The target was a DUF1653 domain-containing protein from Rhabditida.

Target sequence: MEQLQKAALKVLEEAKRDEELHSVACNMQKQPGRIYHLYQRKDGYRYFSLLCPDEWGKEEKRKEYVASYRLEPDRSWTPTSEIVKRDLQFRSLDAFLKQPPFKIE

Starting minibinder sequence: SSDDLQSILIQLIQAILRLLLRNGASIEAARSLIEQAAKMSSIDEILDLLEDALEKSGISEKDRKELSAKIRKVKKQQ

The predicted pose of the binder on its target:
Amino acid sequence: MEQLQKAALKVLEEAKRDEELHSVACNMQKQPGRIYHLYQRKDGYRYFSLLCPDEWGKEEKRKEYVASYRLEPDRSWTPTSEIVKRDLQFRSLDAFLKQPPFKIE
Amino acid sequence: SSDDLQSILIQLIQAILRLLLRNGASIEAARSLIEQAAKMSSIDEILDLLEDALEKSGISEKDRKELSAKIRKVKKQQ
């Protein structure tokens, strides 16, 4: 029961993060499957870019860099450090819903 | 296993909550469901609560029926 509650609360934490990330400024239409890099300026202004800090090649971009996320087909955001784990687990709610009924042995 | 059943149950609960949130449930409403579920004494009661929430949501009939089928299958394995 406690593990189930922790797992359920994690969904709420992820949903809050997803809402915040969807409000971040982005000068392009976001596409599922793409990796976006989050930057935050000193004044607190946050924005996404397709360019990682090395691709910018500027020290200020390295200082502004916060994290990188993949946008999923279900509109959730996966930190790039967690992509391998997520891909080993079923990728999204849509994939889970499309699976045939499973057997529990 | 019991470990396999627990993993499946966690995934099912998380999938239901994600779908409710996608279809208009507020984070506060979902938190209330989790708090109600925490007071329940059985997995069957928790799954009944979540299935009722799915029926009252704006989820598509296809997704609702598919999740309901998975819920019934998990209940039979307990």
């Amino acid at each position: 029961m406690e593990q189930l509650q922790k797992a359920a609360l994690k969904v709420l934490e992820e949903a809050k993060r997803d809402e915040e990330l969807h409000s971040v400024a982005c000068n392009m239409q976001k596409q599922p499957g793409r990796i976006y890099h989050l930057y935050q300026r000193k004044d607190g202004y946050r924005y996404f870019s397709l360019l990682c800090p090395d691709e910018w090649g500027k020290e200020e971009k390295r200082k502004e860099y916060v994290a990188s996320y993949r946008l999923e087909p279900d509109r959730s955001w996966t930190p790039t450090s967690e992509i391998v784990k997520r891909d080993l687990q079923f990728r999204s709610l849509d994939a889970f819903l499309k699976q045939p009924p499973f057997k529990i042995e | 296993s019991s470990d396999d059943l627990q993993s499946i149950l966690i995934q099912l609960i998380q999938a239901i909550l994600r779908l409710l949130l996608r279809n208009g449930a507020s984070i506060e409403a979902a938190r209330s469901l989790i708090e109600q579920a925490a007071k329940m004494s059985s997995i069957d009661e928790i799954l009944d609560l979540l299935e009722d929430a799915l029926e009252k949501s704006g989820i598509s009939e296809k997704d609702r029926k598919e999740l309901s089928a998975k819920i019934r299958k998990v209940k039979k394995q307990q």

All structures and outcomes here were predicted by computer, and none was measured in an experiment.

## Trial 1: I46->F

I46->F, in the binder's third helix, came out level with the starting design in the prediction. Isoleucine had rested against target M1, and the larger ring reached target L4 too. Elsewhere, hydrophobic contacts were both gained and lost, perhaps cancelling out. The starting design remained the baseline.

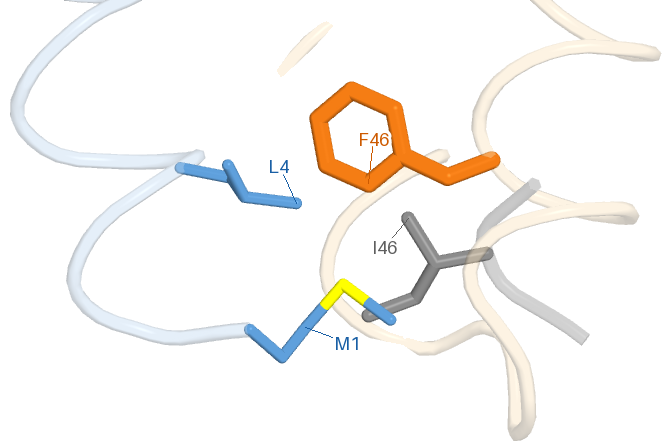
I46->F beside target M1 and L4, with the old side chain gray, the new one orange and target residues blue. These views use one predicted model apiece and draw its polar contacts as dashes; the text counts only contacts that most of the models share.

## Trial 2: A38->T

The prediction was essentially unmoved by A38->T, in the binder's second helix. Alanine had only grazed target Q5, whereas threonine settled against it. Extra contact with this polar residue apparently counted for little, and the edit was dropped.

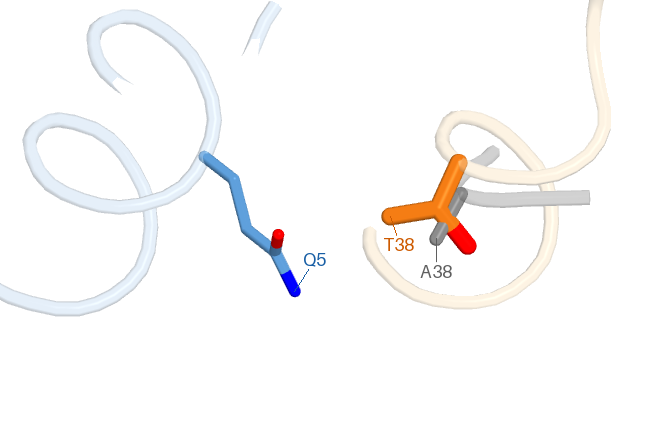
A38->T beside target Q5.

## Trial 3: A15->F and D63->Y

Together, A15->F and D63->Y tied with the baseline in the prediction, and neither was kept. The phenylalanine, on the binder's first helix, turned a faint contact with target L93 into a full one, while position 63 stayed clear of the target. Binder L12 and L67 lost target F96 and L97 respectively, possibly offsetting the gain.

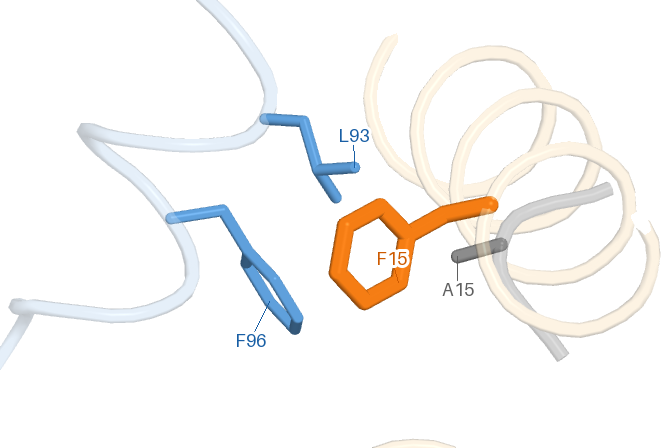
A15->F with target L93 and F96.

## Trial 4: R31->V and K70->L

With R31->V and K70->L, the design came out far behind in the prediction and was discarded. In the baseline, binder R31 lay against target L12, while K70, on the fourth helix, touched target F96 and hydrogen-bonded to the backbone of Q99. Valine has less reach than arginine, and leucine's side chain cannot make that bond. The variant could not be placed reliably on the target, and either edit could have been responsible.

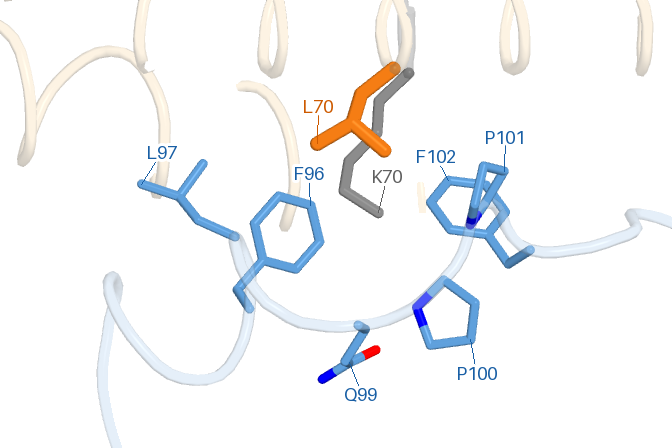
K70->L, laid onto the earlier design's pose, with target F96, L97 and Q99 to F102.

## Trial 5: R22->G and A38->G

R22->G and A38->G came out far ahead in the prediction, and both entered the new baseline. Binder R22 had formed a salt bridge with D74 in a target loop; glycine merely brushed D74 and R75. Position 38 gave up its faint contact with target Q5.

The binder also shifted, bringing its I8 against target L93, its Q11 against Q89 and its R18 near the like-charged R86, while some contacts with target F96 and L97 disappeared. Removing side chains may have let the first helix seat better, although neither edit was tested alone.

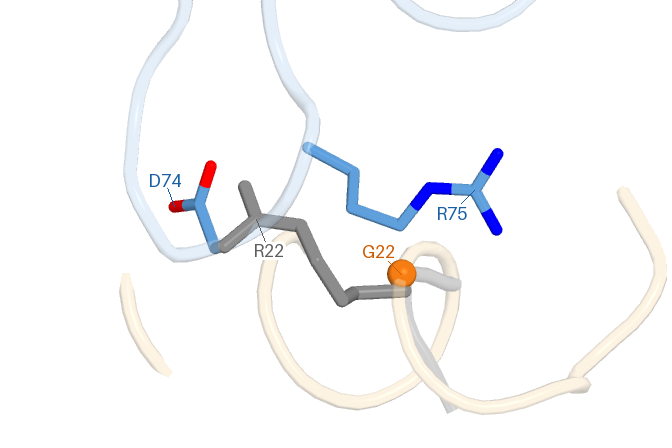
R22->G with target D74 and R75, the old binder laid onto the new pose.

## Trial 6: I8->M

On its own, I8->M came out behind in the prediction and was rejected. Both side chains met the same helical patch of target S92, L93 and F96, so the local contacts did not explain the drop. Flexible methionine may have fitted less snugly than branched isoleucine. Farther away, binder K73 lost a hydrogen bond to the backbone of target Q99.

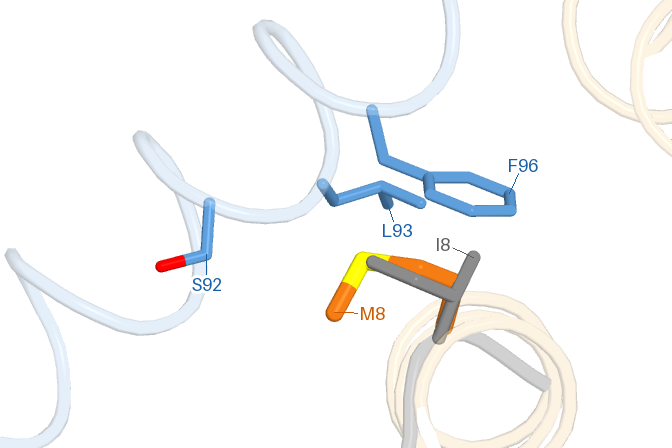
I8->M with target S92, L93 and F96.

## Trial 7: L12->S and L21->F

The prediction put L12->S with L21->F far behind, leaving the baseline unchanged. Binder L12 had lightly touched target L93, and L21 had rested on target A15. The variant had no dependable docked position. Serine could have weakened the binder's hydrophobic packing, or phenylalanine could have crowded the site at target A15.

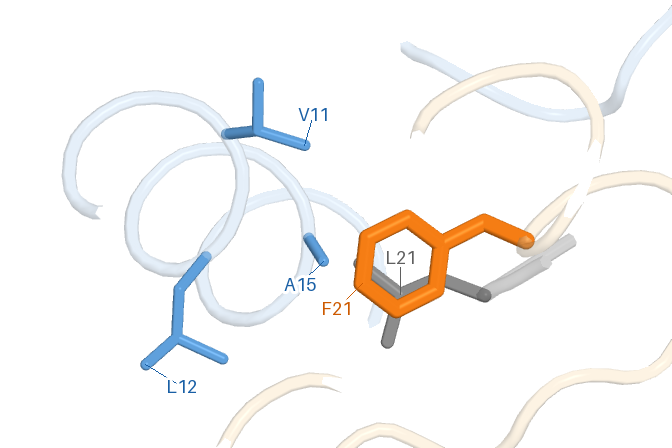
L21->F with target V11, L12 and A15.

## Trial 8: I34->V and Q77->N

Shortening two side chains with I34->V and Q77->N left the prediction about even. On the binder's second helix, valine kept target A8 and L12 but no longer reached L9. Near the binder's C-terminus, asparagine retained target F96 and added P101. These modest trims seemed tolerable together, but were not carried forward.

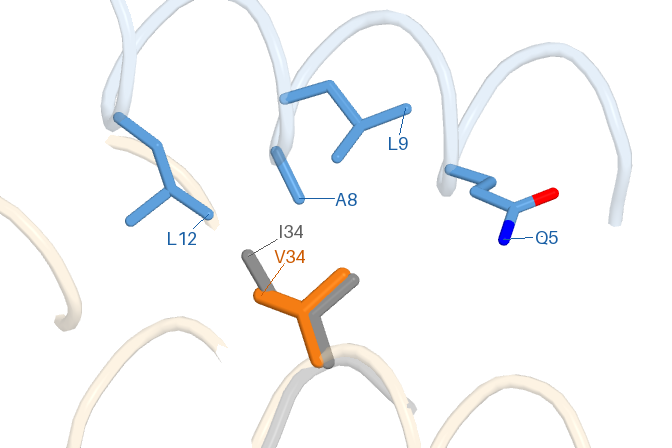
I34->V with target Q5, A8, L9 and L12.

## Trial 9: Q11->I

Q11->I came out ahead in the prediction and joined the baseline. Glutamine, on the binder's first helix, had lain against target Q89. Isoleucine kept that contact and added target L93, which binder L12 and K70 now engaged as well. Replacing a polar amide with a branched hydrocarbon probably gave this target leucine a better hydrophobic cover.

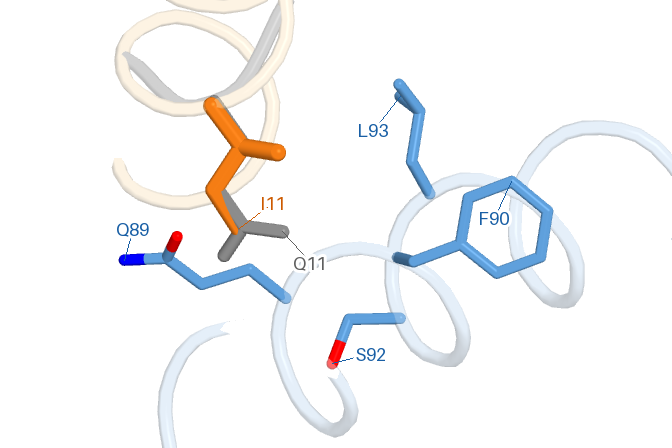
Q11->I with target Q89, F90, S92 and L93.

## Trial 10: L21->H and R31->N

A design carrying L21->H and R31->N fell far behind in the prediction and was set aside. Binder L21 and R31 had covered target A15 and L12 respectively, and the variant's placement was too uncertain to assign new contacts. A polar ring and a short amide may have been poor partners for that nonpolar stretch of helix. Both positions had appeared in earlier pairs that fell far behind, but never singly.

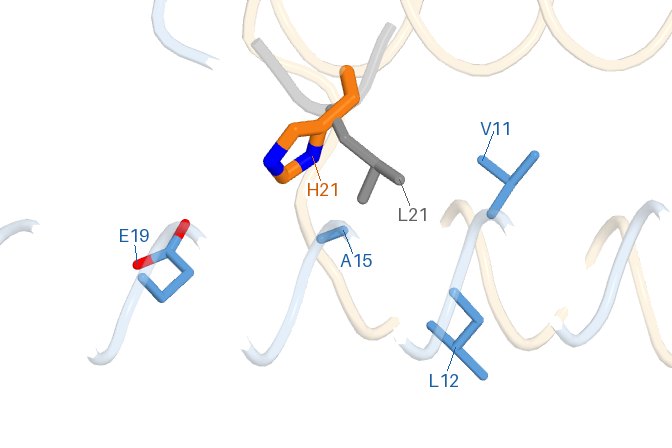
L21->H with target V11, L12, A15 and E19.

## Trial 11: I8->Y and K73->Q

I8->Y combined with K73->Q came out far behind in the prediction, so the baseline stood. Tyrosine kept target F96 but traded S92 and L93 for F102. Glutamine met target P101 and F102, giving up the lysine's contacts with F96 and L97 and its hydrogen bond to the Q99 backbone.

The binder moved, and its I11 and L12 also left target L93 for F96. Uncovering L93 was a plausible cost, though it could not be pinned on one edit.

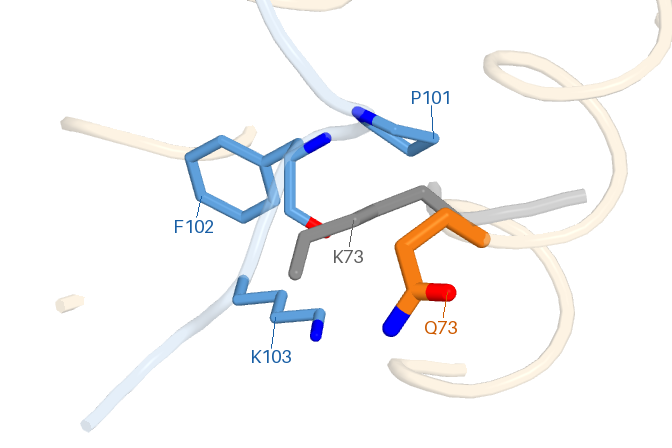
K73->Q with target P101, F102 and K103, the old binder laid onto the new pose.

## Trial 12: R18->P and Q77->L

R18->P and Q77->L left the design far behind in the prediction, and were not retained. Binder R18 had lain against target V11 and R86 and formed a salt bridge with E14, while Q77 touched target F96. No reliable complex emerged. Proline was the likelier cause, since it removes the charge and tends to break a helix, but the leucine's effect was not separated.

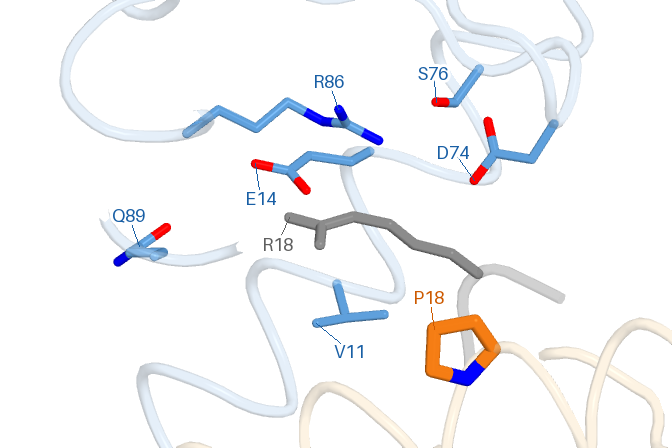
R18->P with target V11, E14 and R86 among the surrounding residues.

## Trial 13: L12->P and L17->K

The pair L12->P and L17->K also came out far behind in the prediction and was dropped. These first-helix leucines had contacted target L93 and A8 respectively, and the variant found no convincing position on the target. Proline may have distorted the helix, and lysine may have put a charge into a nonpolar contact.

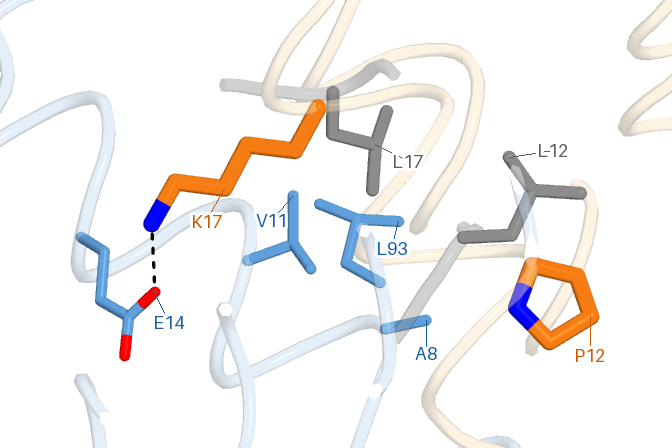
L17->K and L12->P with target A8, V11, E14 and L93.

## Trial 14: I13->T and I27->V

Little separated I13->T with I27->V from the baseline in the prediction, and neither was adopted. Threonine still met target L4. Valine, on the second helix, let go of target A15, K16 and E19 and only skimmed L12. New contacts from binder L9 to target M1 and L4, and from I10 to target Q3, may have compensated for this and other losses.

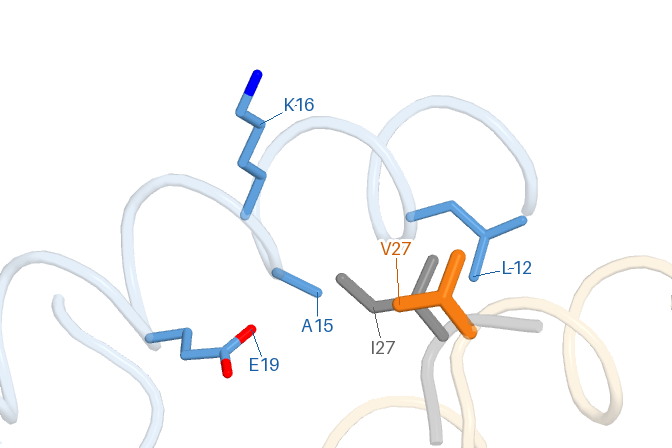
I27->V with target L12, A15, K16 and E19.

## Trial 15: R18->H and A69->V

In the prediction, R18->H with A69->V came out far behind, and both were rejected. Histidine kept target V11, but swapped the E14 salt bridge for a hydrogen bond and no longer reached R86. Position 69 lost its slight touch on target L97, and binder L12 and K70 slipped off target L93. Losing the salt bridge may have outweighed any relief of repulsion from R86, though valine could have contributed.

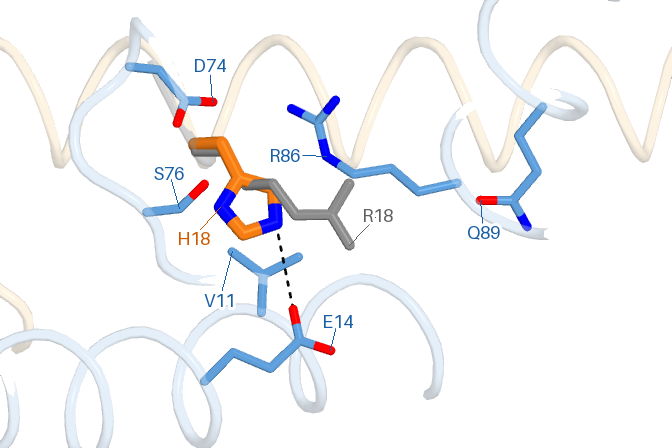
R18->H with target V11, E14 and R86 among the surrounding residues.

## Trial 16: A15->Q and V74->F

A15->Q and V74->F came out ahead in the prediction, and the baseline took both. Glutamine brushed target F90 and L93, where alanine had made no lasting contact. On the fourth helix, phenylalanine replaced valine against target F96, pairing two aromatic rings.

Binder Q77 gained a hydrogen bond to the backbone of target F96, and L9 gained target L4. Meanwhile, binder K70 left target L93, and K73 lost F96 and the Q99 bond. The aromatic pairing could explain the gain, but the edits were only tested together.

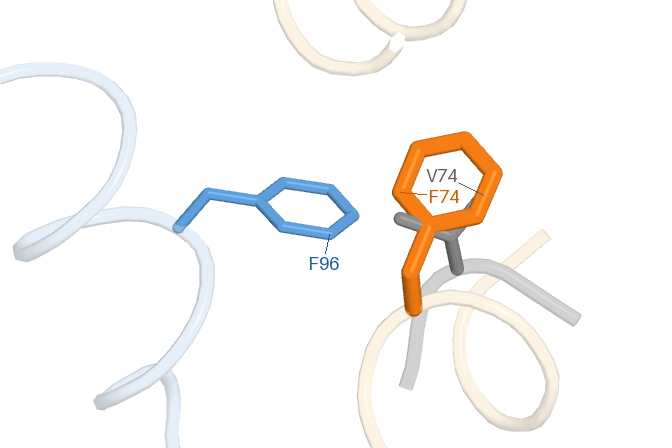
V74->F beside target F96.

## Trial 17: R18->W and R31->N

With R18->W and R31->N, the design came out far behind in the prediction, and neither edit was kept. Tryptophan retained target V11 and R86 and added F90, but offered E14 only a hydrogen bond. Asparagine still touched target L12, without the arginine's like-charge approach to K16. Extra contacts, including a salt bridge from binder K70 to target D94, did not rescue the design. As with histidine, the missing charge at position 18 was a plausible but unisolated cause.

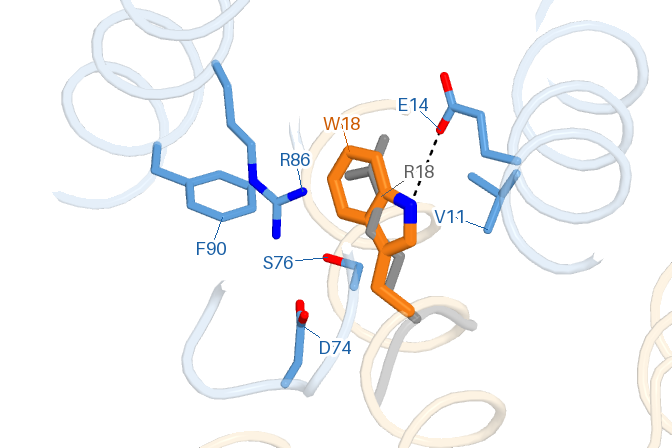
R18->W with target V11, E14, R86 and F90 among the surrounding residues.

## The final design

The best design was that of trial 16, carrying Q11->I, A15->Q, R22->G, A38->G and V74->F. It came out far ahead of the start in the prediction, with a confidently modelled interface.

Final sequence: SSDDLQSILIILIQQILRLLLGNGASIEAARSLIEQAGKMSSIDEILDLLEDALEKSGISEKDRKELSAKIRKFKKQQ

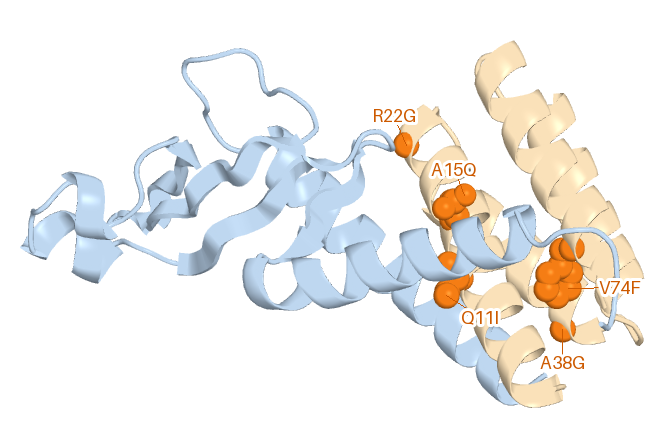
The final complex, with the target pale blue, the binder pale orange and side chains that differ from the start as orange spheres.

## What the target wanted

The predictions favored hydrophobic cover on two helical surfaces of the target. Around target L93 and F96, that meant isoleucine at binder positions 8 and 11, the two choices supported by single edits, with L12 and F74 alongside. Across target L4, A7, A8, V11, L12 and A15, the cover came from binder L9, I10, I13, L17, L21, I34 and the stem of R31. Small trims at binder positions 13, 27 and 34 were tolerated.

Among polar contacts, the predictions favored a long, positive side chain at binder position 18, facing target E14. Every design replacing that arginine fell far behind, although each carried a second edit. Binder Q14 and Q77 supplied hydrogen bonds to the target backbone at A7 and F96. The salt bridge to target D74 was dispensable, with glycines at binder positions 22 and 38 favored as a pair.

The predictions argued against methionine at binder position 8 and, on the evidence of paired edits only, against tyrosine there, proline in the first helix, and the substitutions tried at L12, L17, L21 and R31. Added bulk toward target M1, L4 or Q5 brought no predicted benefit.